Mutations in a two-helix minibinder against the ribonuclease VapC

The target is the ribonuclease VapC from Burkholderiales, and the sequence used may be one domain of the protein. VapC proteins are the toxin half of bacterial toxin-antitoxin pairs. Every structure and every binding outcome described here comes from a structure prediction model, and nothing has been measured.

Target sequence: MSLVHIDTSVLAKRYLHEPGSGEVDAMLAREDLRFGISDLVLVEMESIVARRRREPGGSAIDAAAIRLRLDGDLRTGFFHIVTLNASVLAEAQRLIAEASGGLSTLDSLHLASACTSGANILATDDRQLGRAARAVGLDVISFI

The site on the target is built mainly from helices, with a short strand and loops beside them. It mixes charged residues (Arg14, Asp25, Glu31, Arg69, Asp73, Arg75) with a nonpolar patch formed by Leu28, Ala29 and Phe78. The binder has 63 residues, and two of its helices face this site. Helix 1 lies near the nonpolar patch and Glu31, while helix 2 runs past His17, Asp25, Arg69 and Thr76.

Starting design: MNLRRRYRRAMAQAVRKYIRRLEKAKKSSKDYKEYERKEEEAWDEYIRKEVKIQEEMLRERRR

This is the structural model for those sequences.
């Protein structure tokens, strides 16, 4: 059973209604896949929601409801949670050092989480992260 | 069947219903404005169902 690691660019489409949300939810409904996320998503999702609420029309976004849905997914075990531990940090450091095209700190932590958890696939809408993932042998799924 | 598997199966059923409603709306809508209205209704119903599934599973986890 394949493990798909999901970065925040894709995960946001589950909790915020935007183009690509239906396709993301269809992936999440596949019973032949397992899904992993980094601890980082808690902070990154909060940042995304706060930004979107400051944009035109953003007052309609119910941040508390989104937190409850994300918390529910975590507490029911919907996602395998990759903790940002010493192993993940060491792998992120190695990935940055070896990346010929550059790799941001946040992207390196998502990629390291995917690698250390044994993921086969990275789901991301970030093109630079997708390229880095392919360079280390992961398949990439995108919703852009 | 364990709690995680039951949750995923229930969510998969909800997602499939939502997807089918989108396909139906795409075929039956005369313009984009009508499609957009039908899509919003389908999304709202899907979210309400998702929340109910989570609430049920969280109650069962607490037992």

Trial 1 tests R4K, in helix 1 of the binder. The result is an equivalent predicted binder, and the starting design remains the incumbent. Arg4 packs against the target's Gly77 and its side chain hydrogen-bonds to that residue's backbone. Lys4 keeps the packing but loses the bond, which suggests that this bond counts for little.

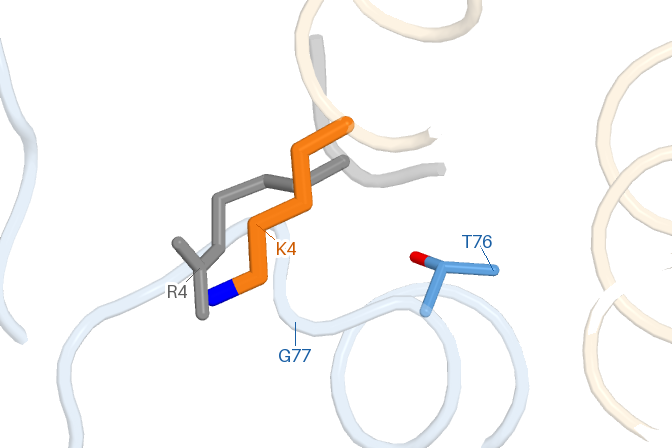
Close-up of R4K, with the old side chain in gray, the new one in orange and the target's Thr76 and Gly77 in blue. Dashes in these pictures mark polar contacts in a single prediction; some don't hold up in repeat predictions, and the text doesn't count them.

Trial 2 combines R9K in helix 1 with Y46Q and I47T in helix 2. The triple mutant is on a par with the incumbent as a predicted binder, so the incumbent stays. Arg9 forms a salt bridge with the target's Glu31, which Lys9 only grazes. Tyr46 hydrogen-bonds to Asp25 and packs there, whereas Gln46 has only slight contact. Thr47 still packs on Arg69, as Ile47 does. New packing by the binder's Tyr18 on Gly22 and Glu40 on His17 may offset these losses.

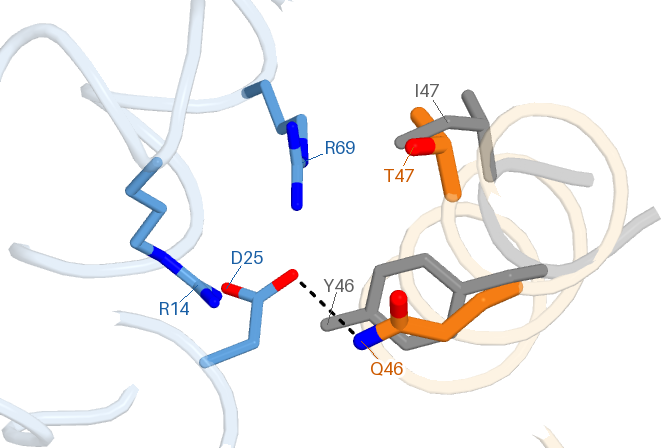
Close-up of Y46Q and I47T, with the target's Arg14, Asp25 and Arg69.

Trial 3 brings together R4D and R9Y in helix 1 and W43L in helix 2. This is a poorer predicted binder and is set aside. The model settles on no reliable placement, so there are no new contacts to read. In the incumbent, Arg9 pairs with Glu31 and Trp43 packs on the target's His17 and Ser21. Losing two positive charges and a large aromatic ring may contribute, but the mutations cannot be separated.

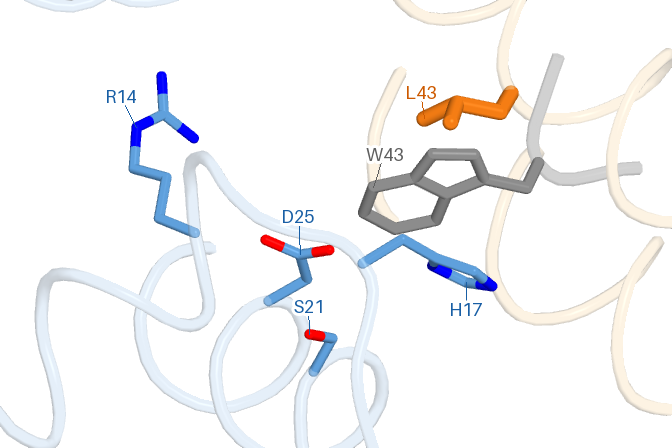
Close-up of W43L, with the target's Arg14, His17, Ser21 and Asp25.

Trial 4 makes one mutation, E39L, in helix 2. It yields a poorer predicted binder, and the incumbent stands. Glu39 hydrogen-bonds to the target's His17. A leucine side chain cannot form such a bond, which may be why the model no longer places the binder with confidence.

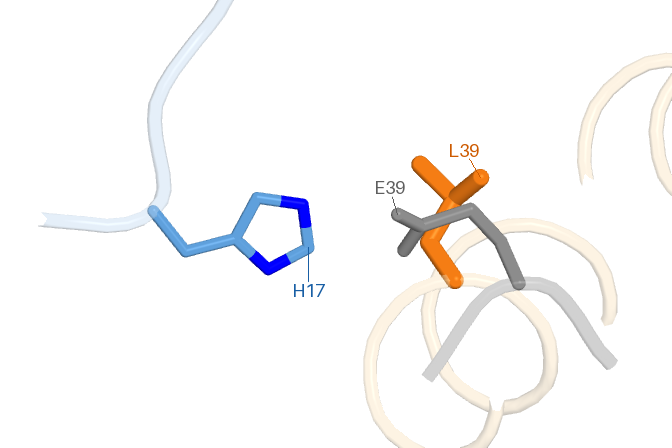
Close-up of E39L, with the target's His17.

Trial 5 makes Y18M, in helix 1. Again the outcome is a poorer predicted binder, and the mutation is dropped. Tyr18 has only slight contact with the target's His17 and Gly22, and the mutant has no dependable pose. The contacts alone do not explain the result.

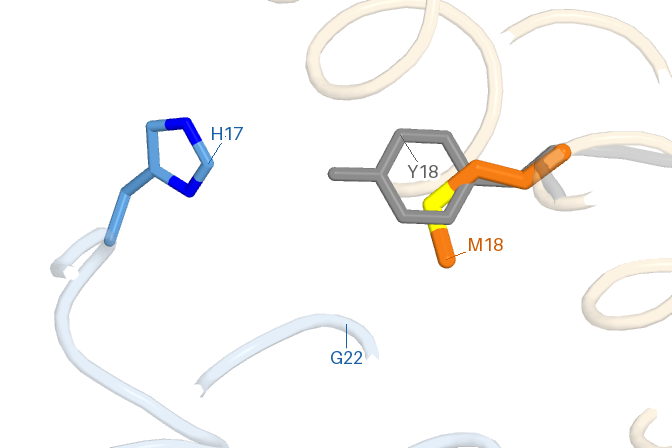
Close-up of Y18M, with the target's His17 and Gly22.

Trial 6 makes M57L, near the end of helix 2. The mutant is a better predicted binder and becomes the incumbent. Met57 lightly touches the target's Thr76, and Leu57 has no lasting contact at all. Elsewhere, the binder's Leu3 now packs on Thr76, while Arg4 trades its hydrogen bond at Gly77 for packing on Phe78. These small shifts do not clearly account for the gain.

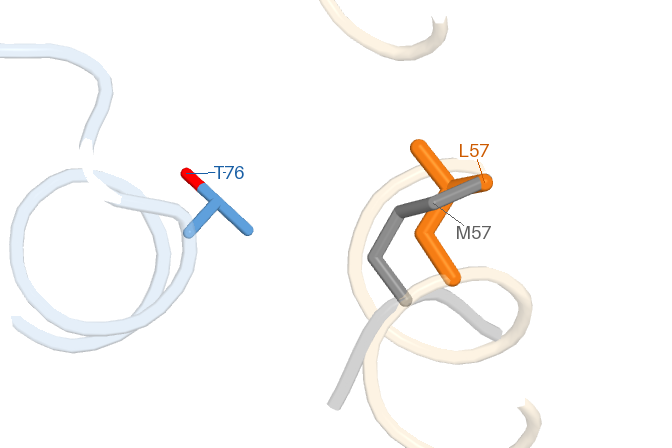
Close-up of M57L, with the target's Thr76.

Trial 7 pairs M11K in helix 1 with E39L in helix 2. The pair is a far poorer predicted binder, and the incumbent is kept. Met11 packs on the target's Leu28, Ala29 and Phe78, and Glu39 bonds to His17; the mutant has no trustworthy pose. E39L also lowers the ranking alone in trial 4. A charged lysine facing a nonpolar patch probably adds to the harm, though this trial does not isolate it.

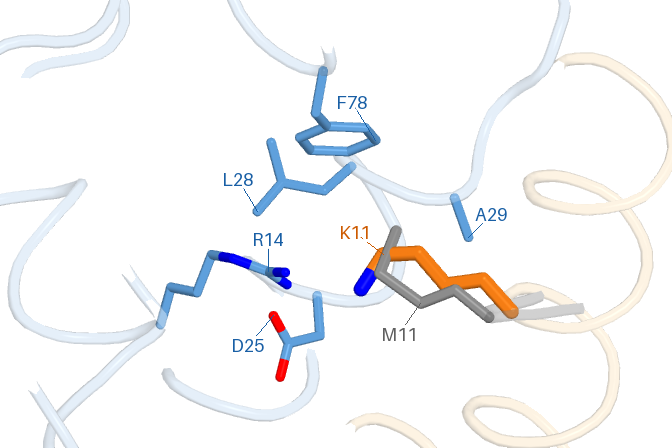
Close-up of M11K, with the target's Arg14, Asp25, Leu28, Ala29 and Phe78.

Trial 8 joins M11L in helix 1 to E50D in helix 2. Together they make a far better predicted binder, which is the new incumbent. Leu11 packs on the same three target residues as Met11. Asp50 keeps the salt bridges of Glu50 with the target's Arg14 and Arg69, but no longer crowds the like-charged Asp25. That relief may help, although the two mutations cannot be credited separately.

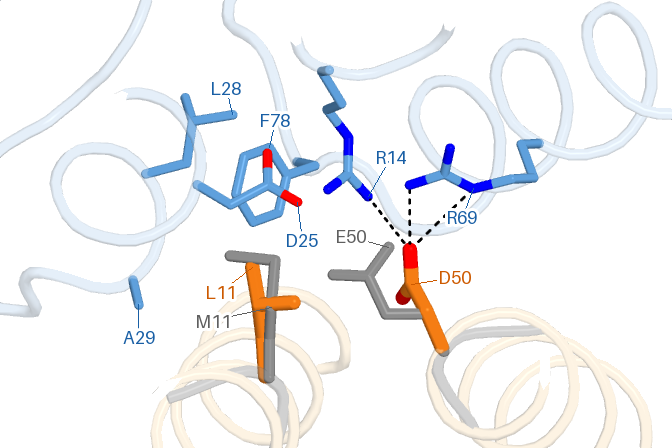
Close-up of M11L and E50D, with the target's Arg14, Asp25, Leu28, Ala29, Arg69 and Phe78.

Trial 9 changes one residue of helix 1, R8K. This is a better predicted binder and is carried forward. Both side chains hydrogen-bond to the backbone of the target's Arg30 and Leu33 and pack on Phe35 and Phe78. Lys8 gives up packing on Ala29, and the binder's Arg4 leaves Gly77. The contacts shrink slightly, so they do not explain the improvement.

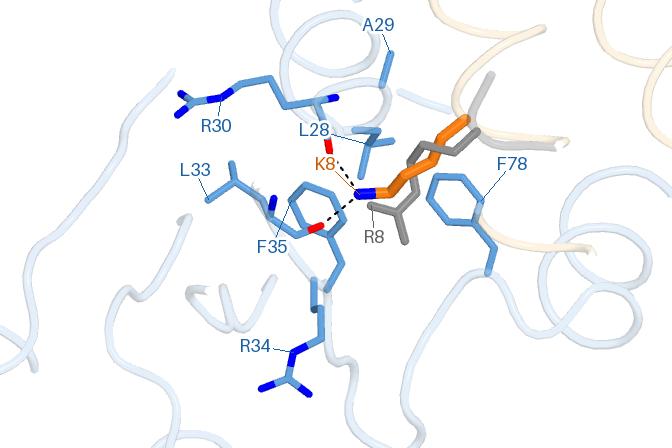
Close-up of R8K, with the target's Leu28, Ala29, Arg30, Leu33, Arg34, Phe35 and Phe78.

Trial 10 places E40L and Y46F together in helix 2. The double mutant is a poorer predicted binder, and the incumbent stays. Leu40 gains packing on the target's His17, where Glu40 has no steady contact. Phe46 still packs on Asp25 but, lacking a hydroxyl, loses the hydrogen bond of Tyr46. In helix 1, Tyr7 loses its bond to Asp73 and Arg9 its salt bridge with Glu31. These polar losses may outweigh the added packing, but Y46Q in trial 2 also loses the Asp25 bond without a drop, so that loss alone is a doubtful cause.

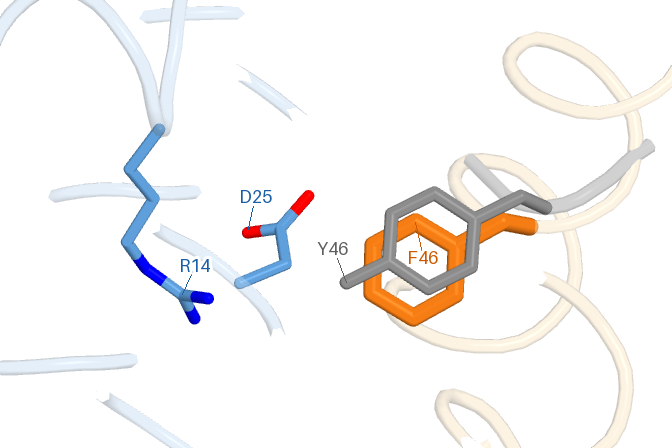
Close-up of Y46F, with the target's Arg14 and Asp25.

Trial 11 combines V15F in helix 1 with D50E and R61E in helix 2. The outcome is a poorer predicted binder, and none of the three is kept. Phe15 packs on the target's Asp25 and Ala26, just as Val15 does. Glu50 retains both salt bridges but sits close to the like-charged Asp25 and Asp73, a plausible cost. Arg61 lies near the target's Arg75, another like charge, yet Glu61 makes no steady contact. Arg9 also loses its salt bridge with Glu31, and the effects cannot be separated.

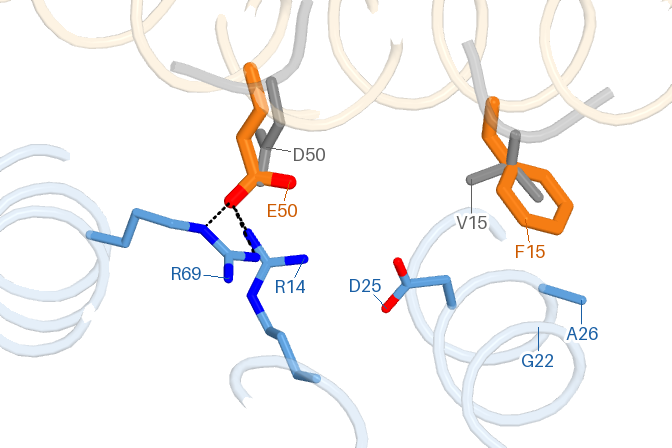
Close-up of V15F and D50E, with the target's Arg14, Gly22, Asp25, Ala26 and Arg69.

Trial 12 makes I19M, in helix 1. The mutant is neither a better nor a poorer predicted binder, and the incumbent is unchanged. Ile19 has no steady target contact, while Met19 packs on the target's Gly22 and Glu23. The extra packing seems to add little, perhaps because one nonpolar side chain simply replaces another.

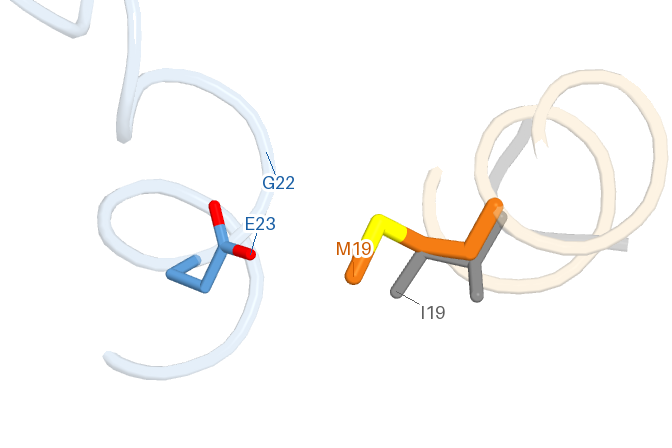
Close-up of I19M, with the target's Gly22 and Glu23.

Trial 13 groups L3K, L11P and V15L, all in helix 1. The group is a poorer predicted binder and is rejected. Leu11 packs on the target's Leu28, Ala29 and Phe78, but Pro11 touches nothing steadily. The binder shifts, and Leu15 takes up packing on those three residues as well as Asp25. Lys3 has no steady contact. Tyr7 loses hydrogen bonds to Arg14 and Asp73. Proline fits poorly inside a helix, which may underlie the shift.

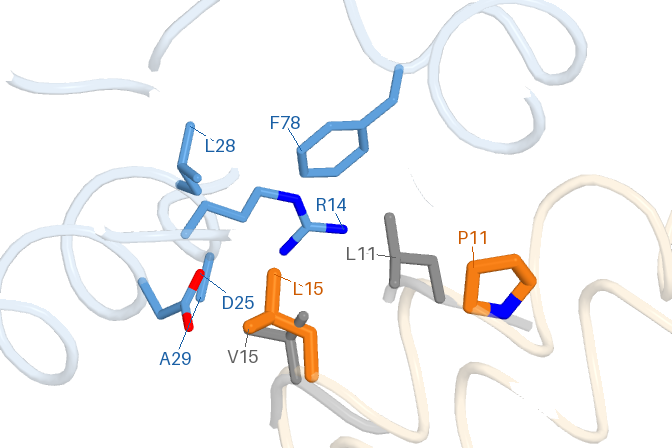
Close-up of V15L and L11P, with the old binder laid onto the new pose and the target's Arg14, Asp25, Leu28, Ala29 and Phe78.

Trial 14 makes R61M, in helix 2. It is a poorer predicted binder, and Arg61 is retained. Met61 packs on the target's Thr76 and removes a positive charge from beside Arg75, which would seem favorable. Meanwhile Tyr7 loses its bond to Asp73 and Lys8 its packing on Phe35. The contacts give no clear reason for the decline.

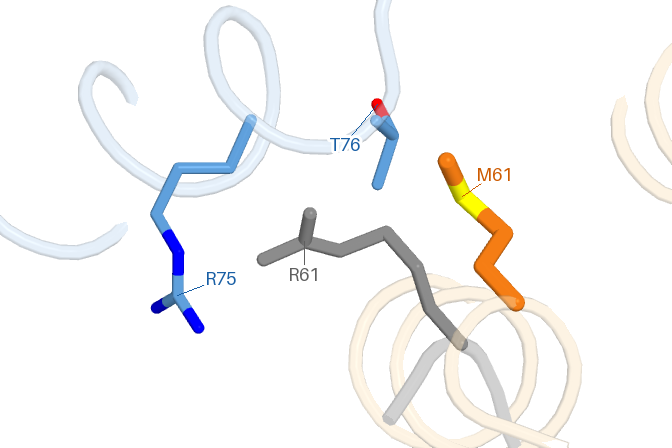
Close-up of R61M, with the target's Arg75 and Thr76.

Trial 15 unites R4M in helix 1 with E40D and R61Q in helix 2. The combination is a better predicted binder and becomes the incumbent. Met4 packs on the target's Thr76 and Phe78, where Arg4 packs on Phe78 alone. Asp40 only brushes His17. Gln61 packs on Thr76 and its side chain hydrogen-bonds to the backbone there. Being neutral, it also avoids Arg61's like charge near Arg75, which may help. Tyr18 gains a hydrogen bond to His17, while Tyr7 again loses its bond to Asp73. No single mutation can claim the gain.

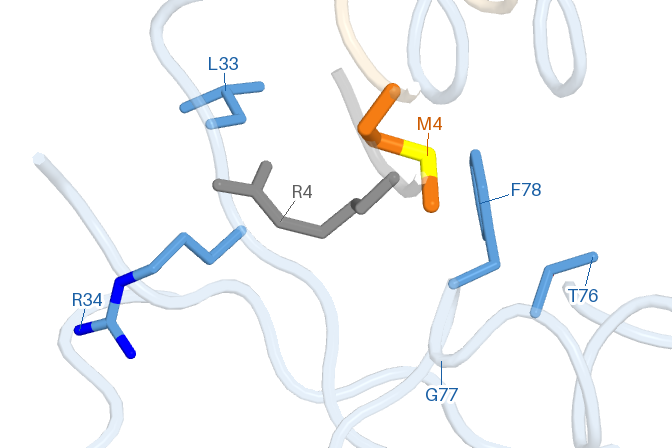
Close-up of R4M, with the target's Leu33, Arg34, Thr76, Gly77 and Phe78.

Trial 16 pairs I19M in helix 1 with R63Q in the tail. The result is a predicted binder of about the same rank, so the incumbent stands. Met19 adds packing on the target's Glu23 to the Gly22 contact that Ile19 already has. Neither Arg63 nor Gln63 has a steady contact, and Trp43 lets go of Leu16. Nothing here appears to matter much.

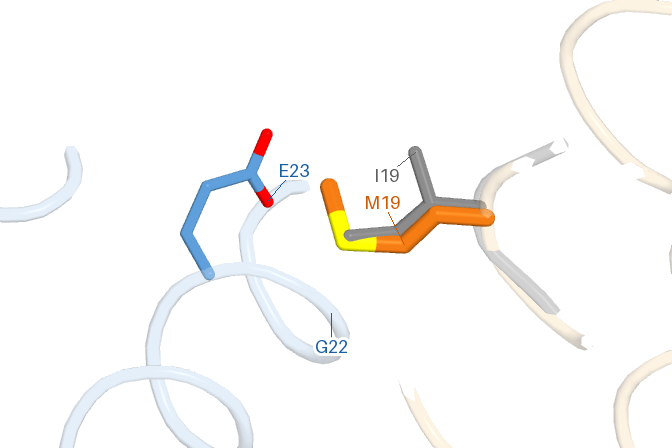
Close-up of I19M, with the target's Gly22 and Glu23.

The overall best is the design from trial 15, a far better predicted binder than the starting design, with a confidently modelled interface.

Final design: MNLMRRYKRALAQAVRKYIRRLEKAKKSSKDYKEYERKEDEAWDEYIRKDVKIQEELLREQRR

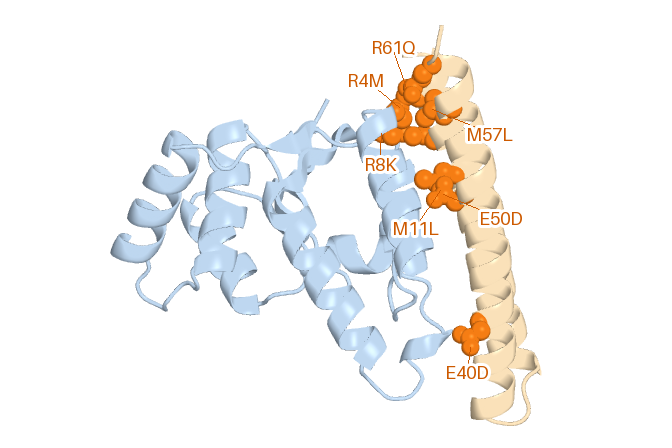
The whole final complex, with the target in pale blue, the binder in pale orange and the side chains that differ from the start as orange spheres.

The predictions favor a binder that matches each part of this site in kind. Position 11 faces Leu28, Ala29 and Phe78 and calls for a nonpolar side chain such as leucine; lysine and proline appear only in poorer combinations. Position 8 favors lysine over arginine, and position 57 leucine over methionine, both in single-mutation trials whose contacts leave the reason open. Glu39, facing His17, and Tyr18, near His17 and Gly22, are each best kept, since replacing either alone lowers the ranking.

Position 50 needs an acid for Arg14 and Arg69. The shorter aspartate looks preferable to glutamate near Asp25, though it is never tested alone. At position 61, glutamine suits Thr76 in the best design, whereas methionine alone does worse. At position 4, methionine joins a winning group, lysine matches arginine, and aspartate appears only in a losing one. Trp43, on His17 and Ser21, and Tyr46, on Asp25, are reasonable to keep, but the evidence there is mixed with other mutations. Position 19 tolerates isoleucine or methionine. The main things to avoid are charge in the nonpolar patch, proline within helix 1 and like charges crowded together.